# Mutations in a nanobody designed against a coiled coil domain-containing protein

Target, a coiled coil domain-containing protein from Pseudomonadota (possibly a single domain of it): MADLEHYKAKLNAQLDEWKADLDKMRAKADSKSADARKEMNESIEALESKLAQGRSKLEELRGASTEAFESMRAGANNAWDSIKEAFDKAKSKF

Starting nanobody (VHH, 114 residues): DVQLQESGGGLVQAGGSLRLSCAASGSTSLIASMGWWRQAPGKEREFVARIYDNGGTNLADSVKGRFTISIDSAENTLALQMNRLKPEDTAVYYCFAKAPRKYWGQGTQVTVSS

Co-folded model of the target and the binder:
Amino acid sequence: MADLEHYKAKLNAQLDEWKADLDKMRAKADSKSADARKEMNESIEALESKLAQGRSKLEELRGASTEAFESMRAGANNAWDSIKEAFDKAKSKF
Amino acid sequence: DVQLQESGGGLVQAGGSLRLSCAASGSTSLIASMGWWRQAPGKEREFVARIYDNGGTNLADSVKGRFTISIDSAENTLALQMNRLKPEDTAVYYCFAKAPRKYWGQGTQVTVSS
């Protein structure tokens, strides 16, 4: 129970950090010319979708029984790895 | 799902002002951004303005200094203040929201006469 709540809290904290990264990316894109901004905005939209997927997955975990949670752990880890990869890839454009 | 309803369009003479509104309902807590796009006859839909969930705004170069985008959090209503309107601003204006899909309103006509 305590380990489970700690795991969910760590996942949520990571989403909050990525949201802060996204907001910095939004500010950087806003400072660019129209041409440079287009590709940056496409990346921002993709990251918005990735964050929404992460938020949805976390809500599923919060609603799950302890038994269902263990079967969901690998899927949650894979989802968070995918979000991290998306943010890491996007950084080169900002 | 998110539902969007625009209002405030109409006919106005060049140099005039209009204020468009867009009421959002449904799953509005998931909205990452809201904004306005417009489509003139025979042209593709083009970006006008956007506001993010952190309050940051982004406007097309053609409307900077003339248009202002804002959101009334108390009424959950997006607004576009359009000043110094030109005939070239004549278009159907569509509200949009990203949550995480894109949702569109049905559009409101703005006609600027010379």

The site is helical and rich in charge, with acidic target residues (Asp23, Asp30, Glu45, Glu48) lying among basic ones (Lys19, Arg26, Arg37). All three of the binder's complementarity-determining loops (CDR1, CDR2 and CDR3) reach it. Residues are numbered sequentially along each chain, without an antibody numbering scheme.

Every structure and binding outcome here is a computed prediction, not a measurement. Each round mutates the binder and compares the result with the parent sequence, meaning the best design up to that point.

## Round 1: Tyr52Asp

Binder Tyr52, in CDR2, rests against target Arg26. With aspartate there, the design is predicted to bind far worse. No reliable pose emerges, but a short carboxylate probably cannot replace the broad surface that an aromatic ring offers arginine.

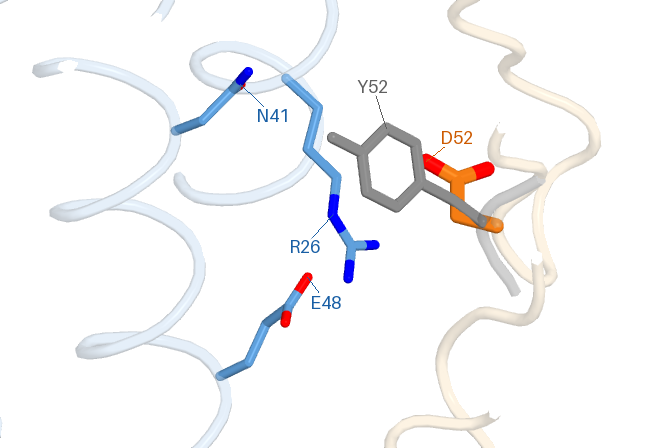
Tyr52Asp is overlaid on the parent pose with target Arg26, Asn41 and Glu48 (old side chain gray, new one orange, target residues blue). Dashes in these pictures mark polar contacts in a single prediction; the text follows the consensus of the predictions, so the two can differ.

## Round 2: Lys98Glu

In CDR3, Lys98 lies along target Glu45, hydrogen-bonds to its backbone and to target Ser49, and forms a salt bridge with target Glu48. Reversing its charge brings a large predicted loss. The binder cannot be placed confidently, plausibly because the new carboxylate is repelled by both glutamates.

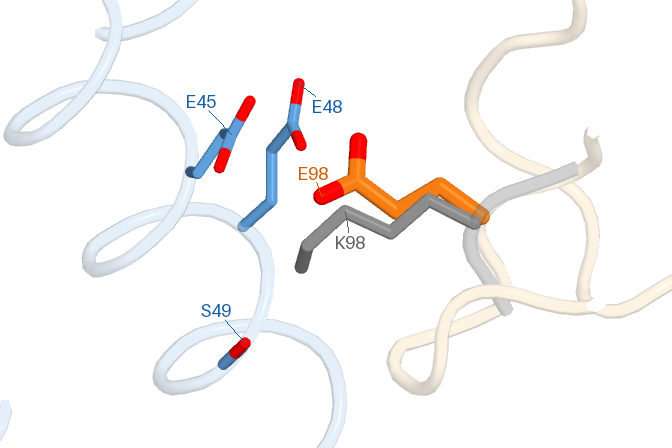
Lys98Glu is overlaid on the parent pose beside target Glu45, Glu48 and Ser49.

## Round 3: Leu59Ile

Leu59 of CDR2 only grazes target Arg37. The isoleucine variant is less likely to bind, by the model, and its pose is uncertain. So marginal a contact does not explain the loss.

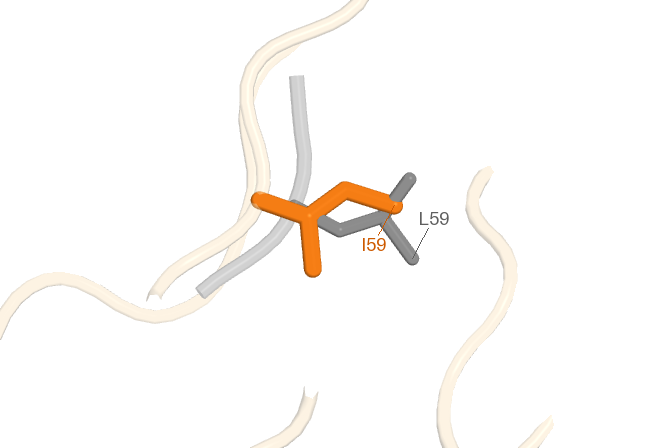
Leu59Ile is shown with no target residue near enough to draw.

## Round 4: Thr57Gln

Glutamine replaces CDR2 Thr57, which makes glancing contact with target Asp30. The mutation is predicted to be severely damaging. No dependable complex results; the longer side chain may fit poorly, or the loop may rely on a small hydroxyl-bearing residue.

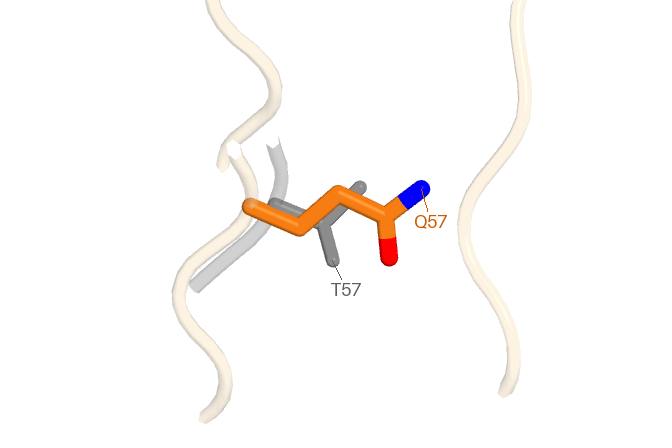
Thr57Gln is overlaid on the parent pose, with no target residue in drawing range.

## Round 5: Leu59Val

Binder Leu59, at the edge of contact with target Arg37, now becomes valine. This variant is predicted to bind worse and has no well-defined pose. Valine and isoleucine both branch at the beta carbon, which may suit the local backbone less well than leucine does.

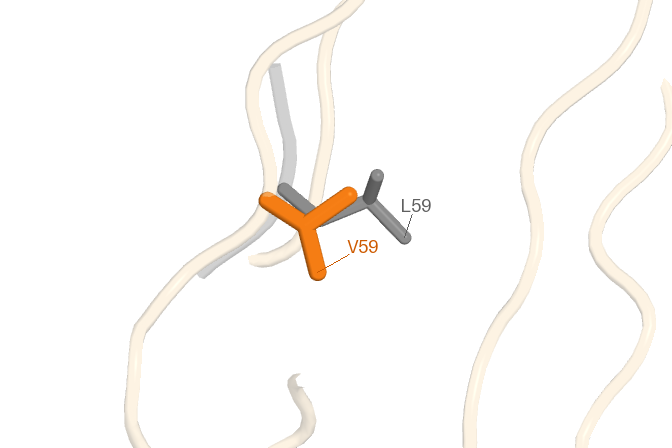
Leu59Val appears without target residues, none being close enough.

## Round 6: Ala32Asp

Ala32, in CDR1, sits against target Glu48. Aspartate makes the design much less likely to bind, by the model. Its placement is unresolved, but forcing one carboxylate against another is a likely cause.

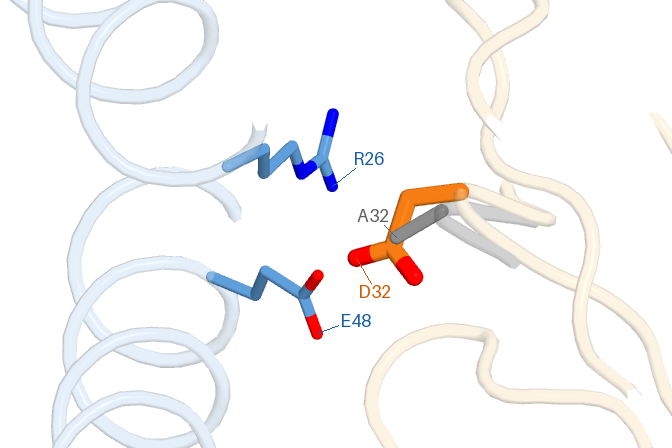
Ala32Asp is overlaid on the parent pose with target Arg26 and Glu48.

## Round 7: Asn58Lys

Asn58 of CDR2 hydrogen-bonds to target Asp30. A large predicted loss follows its replacement by lysine, and no trustworthy pose is found. Although lysine could pair with aspartate, it may be too long here or bring its charge near target Arg37.

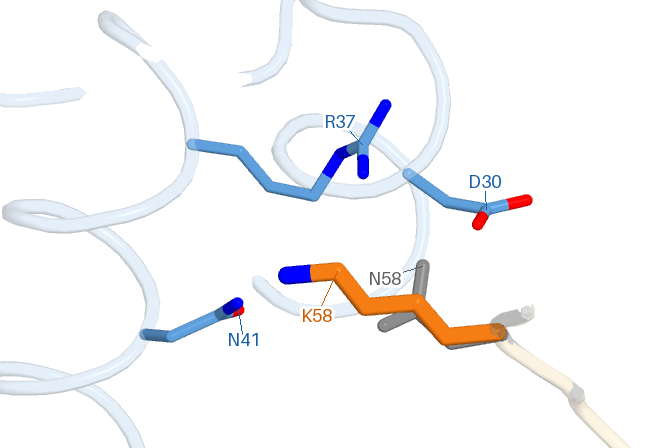
Asn58Lys is overlaid on the parent pose near target Asp30, Arg37 and Asn41.

## Round 8: Asp53Gln + Thr57Arg

In CDR2, Asp53 forms salt bridges with target Lys19 and Arg26 while lying near the like-charged target Asp23, and binder Thr57 brushes target Asp30. The double mutant is predicted to bind far worse, with no settled pose. Removing the salt bridges is a plausible cost, although the two mutations cannot be judged separately.

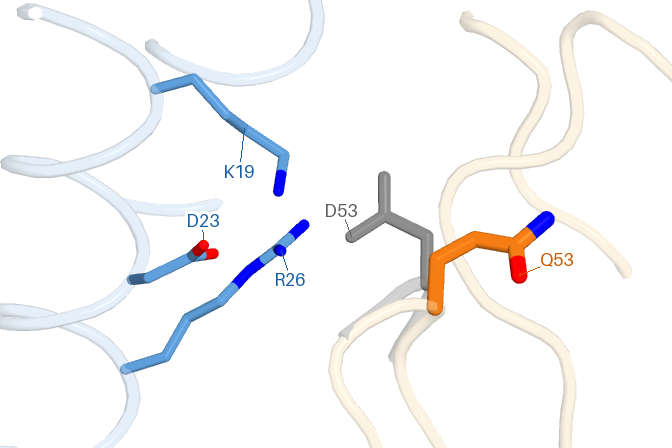
Asp53Gln is overlaid on the parent pose among target Lys19, Asp23 and Arg26.

## Round 9: Thr57Arg + Asn58Glu

Both CDR2 residues meet target Asp30, Thr57 faintly and Asn58 through a hydrogen bond. Together the mutations are predicted to be highly damaging. The geometry is uncertain: glutamate may repel target Asp30, arginine may crowd the loop, or both.

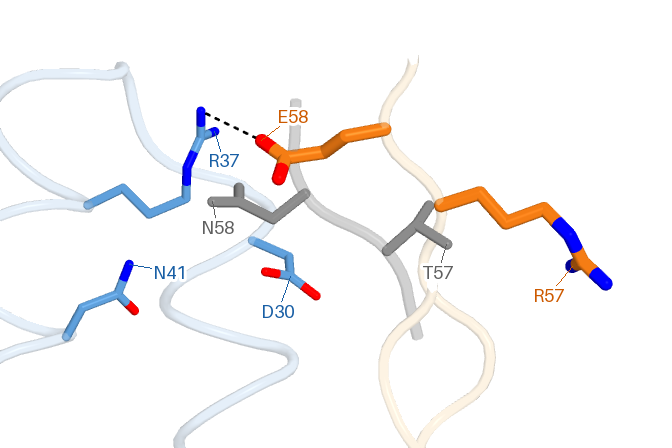
Thr57Arg + Asn58Glu is shown with target Asp30, Arg37 and Asn41.

## Round 10: Tyr52Asn

Asparagine takes the place of the binder's Tyr52 ring against target Arg26. By the model, binding becomes far less likely, and no credible pose appears. Since a neutral replacement fares like the acidic one, lost aromatic packing seems a better explanation than charge. The starting design is still the parent sequence.

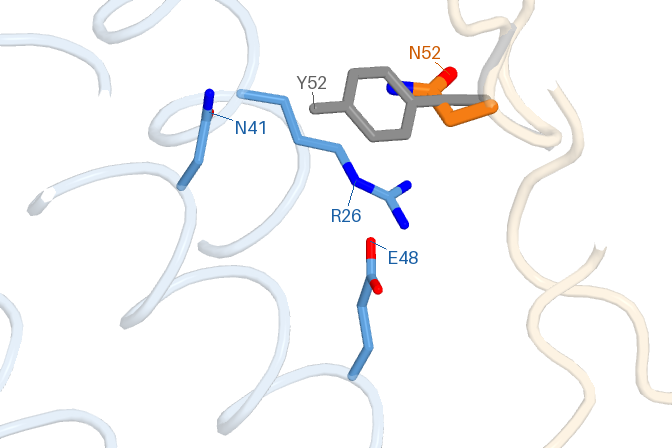
Tyr52Asn is overlaid on the parent pose with target Arg26, Asn41 and Glu48.

## Round 11: Ala32Phe + Pro100Ser

CDR1 Ala32 touches target Glu48, and CDR3 Pro100 touches target Ala52. The double mutant is predicted to bind far better and becomes the parent sequence.

The pose shifts. Binder Phe32 nestles among target Lys19, Leu22, Glu48, Leu51, Ala52 and Arg55, and its backbone hydrogen-bonds to target Arg26. Binder Ser100 makes a backbone hydrogen bond with target Ser49, and binder Leu30 now meets target Arg55. The ring probably covers a nonpolar patch, formed partly by the carbon stems of charged residues, while serine may free the CDR3 backbone. This round does not separate their contributions.

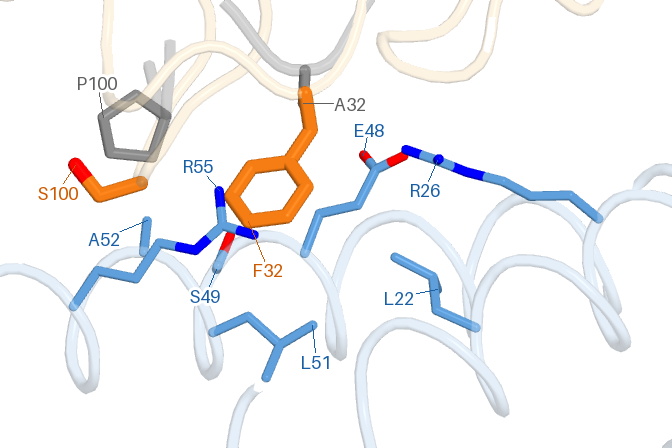
Ala32Phe + Pro100Ser is shown with target Leu22, Arg26, Glu48, Ser49, Leu51, Ala52 and Arg55.

## Round 12: Thr57Ser

Serine removes a methyl group from binder Thr57, which scarcely reaches target Asp30. The mutation is predicted to be tolerated, without a clear gain, and is not kept. Ser57 has no persistent target contact, and binder Lys98 trades its salt bridge with target Glu48 for packing. A small hydroxyl-bearing side chain may be all that position 57 needs.

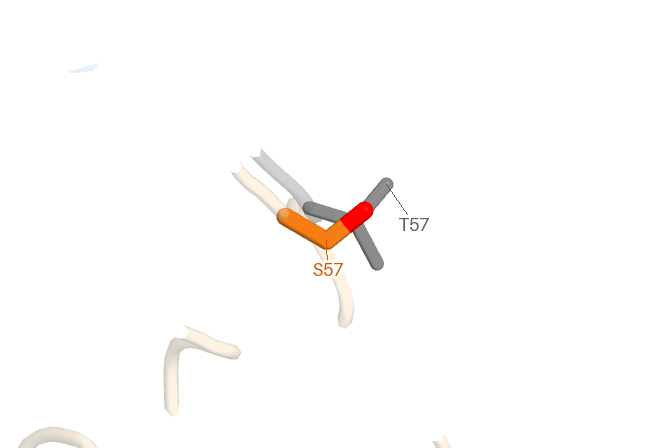
Thr57Ser is shown with no target residue close enough to include.

## Round 13: Phe32Leu

Binder Phe32 covers target Lys19, Leu22, Glu48, Leu51, Ala52 and Arg55, with a backbone hydrogen bond to target Arg26. Leucine gives a predicted gain and is carried forward.

Leu32 retains that bond and the packing against target Lys19, Glu48 and Ala52. Binder Lys98 again exchanges its salt bridge with target Glu48 for packing. The narrower contacts do not themselves explain the gain; a smaller, more flexible hydrophobic side chain may fit with less strain.

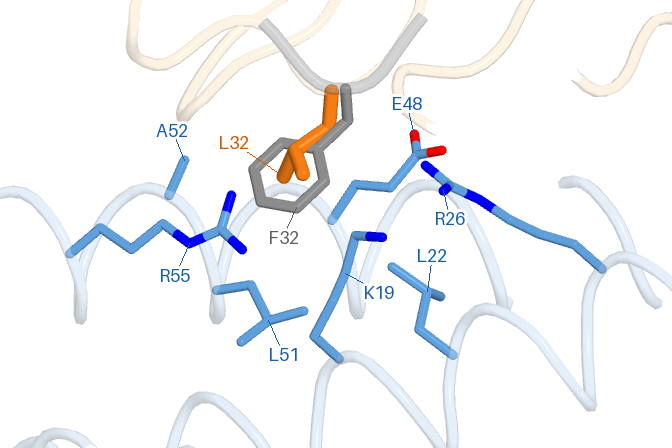
Phe32Leu is shown among target Lys19, Leu22, Arg26, Glu48, Leu51, Ala52 and Arg55.

## Round 14: Lys102Arg

Lys102 of CDR3 forms a salt bridge with target Glu45. Predicted binding is essentially unchanged with arginine, so the parent sequence keeps lysine. The bridge persists, suggesting that either positive side chain serves.

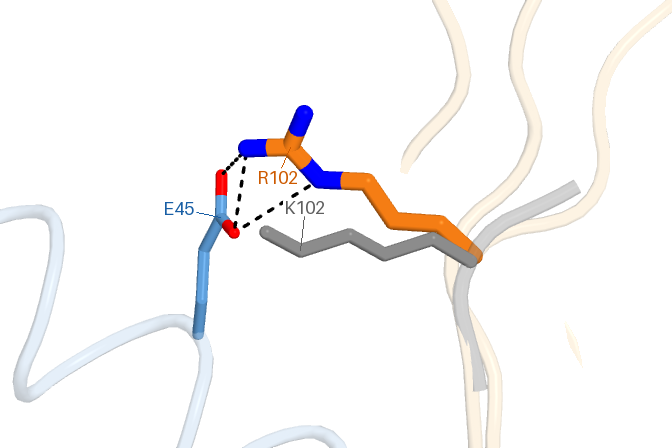
Lys102Arg is shown beside target Glu45.

## Round 15: Asn54Asp

In CDR2, Asn54 lies against target Asp23 and hydrogen-bonds to it. Aspartate causes a large predicted loss and leaves the pose undetermined. The shape hardly changes, so the likely cause is turning a hydrogen-bond donor into a negative charge facing another.

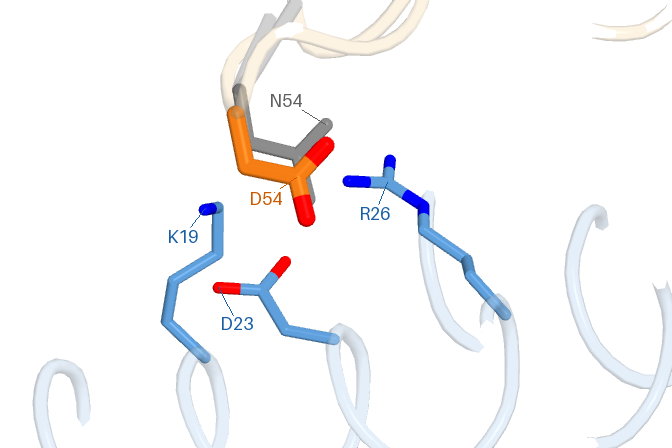
Asn54Asp is shown with target Lys19, Asp23 and Arg26.

## Round 16: Tyr52Asn

This mutation recurs in a parent sequence carrying Leu32 and Ser100, where binder Tyr52 still leans on target Arg26. The variant is again predicted to bind far worse and lacks a reliable pose. The changes in the other loops apparently cannot compensate for the missing ring.

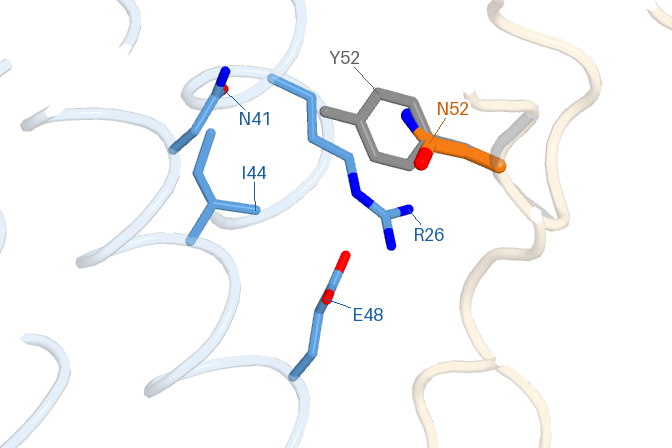
Tyr52Asn is overlaid on the parent pose with target Arg26, Asn41, Ile44 and Glu48.

## Round 17: Lys98Ile

Binder Lys98 now lies against target Glu45 and Glu48, hydrogen-bonding to the Glu45 backbone and to target Ser49. Isoleucine is predicted to be advantageous and enters the parent sequence.

Ile98 keeps the packing on both glutamates but loses the hydrogen bonds. Binder Ser33 gains a hydrogen bond to target Glu48, binder Arg50 meets target Asn41, and the backbone hydrogen bond with target Ser49 passes from binder Ser100 to Ala99. Position 98 therefore seems to need nonpolar bulk more than positive charge, with other residues supplying the polar contacts.

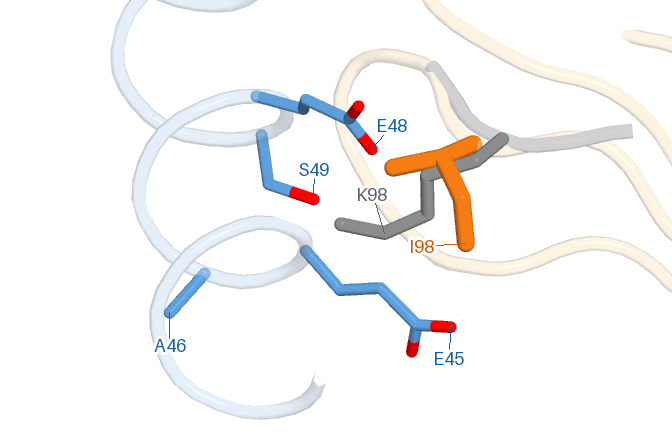
Lys98Ile is shown with target Glu45, Ala46, Glu48 and Ser49.

## Round 18: Ser29Asp + Ser100Pro

CDR1 Ser29 has no lasting target contact, while CDR3 Ser100 makes a backbone hydrogen bond with target Gln53. The pair is predicted to bind worse and is not retained.

Binder Asp29 also makes no steady contact. Binder Pro100 rests on target Ala52 and Gln53, with a backbone hydrogen bond to target Ser49 instead. Proline may restrict the loop, or the added charge may be unfavorable near an acidic surface; the contacts do not settle which.

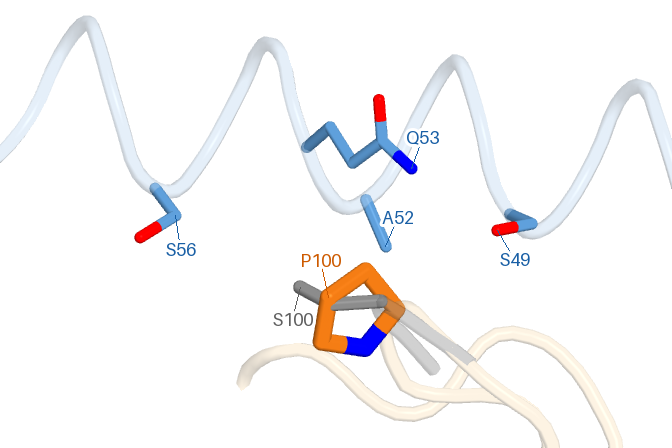
Ser100Pro is shown with target Ser49, Ala52, Gln53 and Ser56.

## Ala32Leu + Lys98Ile + Pro100Ser

The best design overall comes from round 17. It carries these three mutations, has a confidently modeled interface and is predicted to bind far better than the starting nanobody.

Final sequence: DVQLQESGGGLVQAGGSLRLSCAASGSTSLILSMGWWRQAPGKEREFVARIYDNGGTNLADSVKGRFTISIDSAENTLALQMNRLKPEDTAVYYCFAIASRKYWGQGTQVTVSS

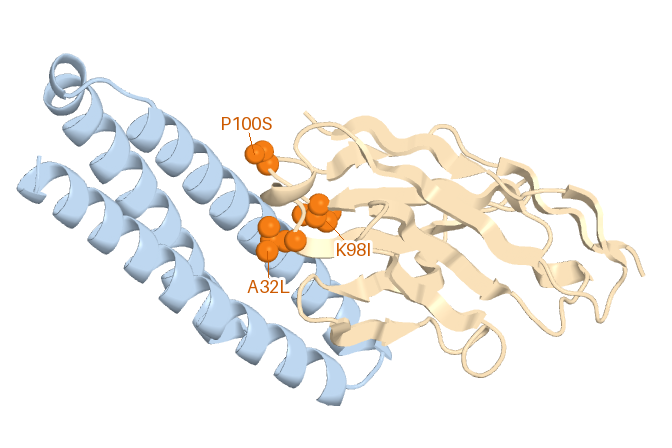
The final complex is shown with the target pale blue, the binder pale orange and the side chains that differ from the start as orange spheres.

## What the predictions favor against this target

The predictions favor hydrophobic side chains at two binder positions, despite the site's many charges. At 32, leucine is preferred to phenylalanine against target Lys19, Glu48 and Ala52. At 98, isoleucine is preferred to lysine against target Glu45 and Glu48. Serine at 100 accompanies the better designs, although it is never tested alone.

Around these, the favored binder keeps aromatic Tyr52 on target Arg26, acidic Asp53 paired with target Lys19 and Arg26, and neutral Asn54 hydrogen-bonded to target Asp23. Binder Arg50 and a positive residue at 102 complement target Glu45. Binder Leu30 adds packing on target Arg55 and Ser56, while binder Ser33, Ala99 and Ser100 add hydrogen bonds.

The predictions disfavor acidic residues at binder positions 32, 54 and 98, all of which face target carboxylates, and small polar replacements for Tyr52. They also argue for caution at the edge of CDR2, where sparse contact does not mean freedom to mutate: keep 57 small, avoid long charged residues at 58, and avoid beta-branching at 59.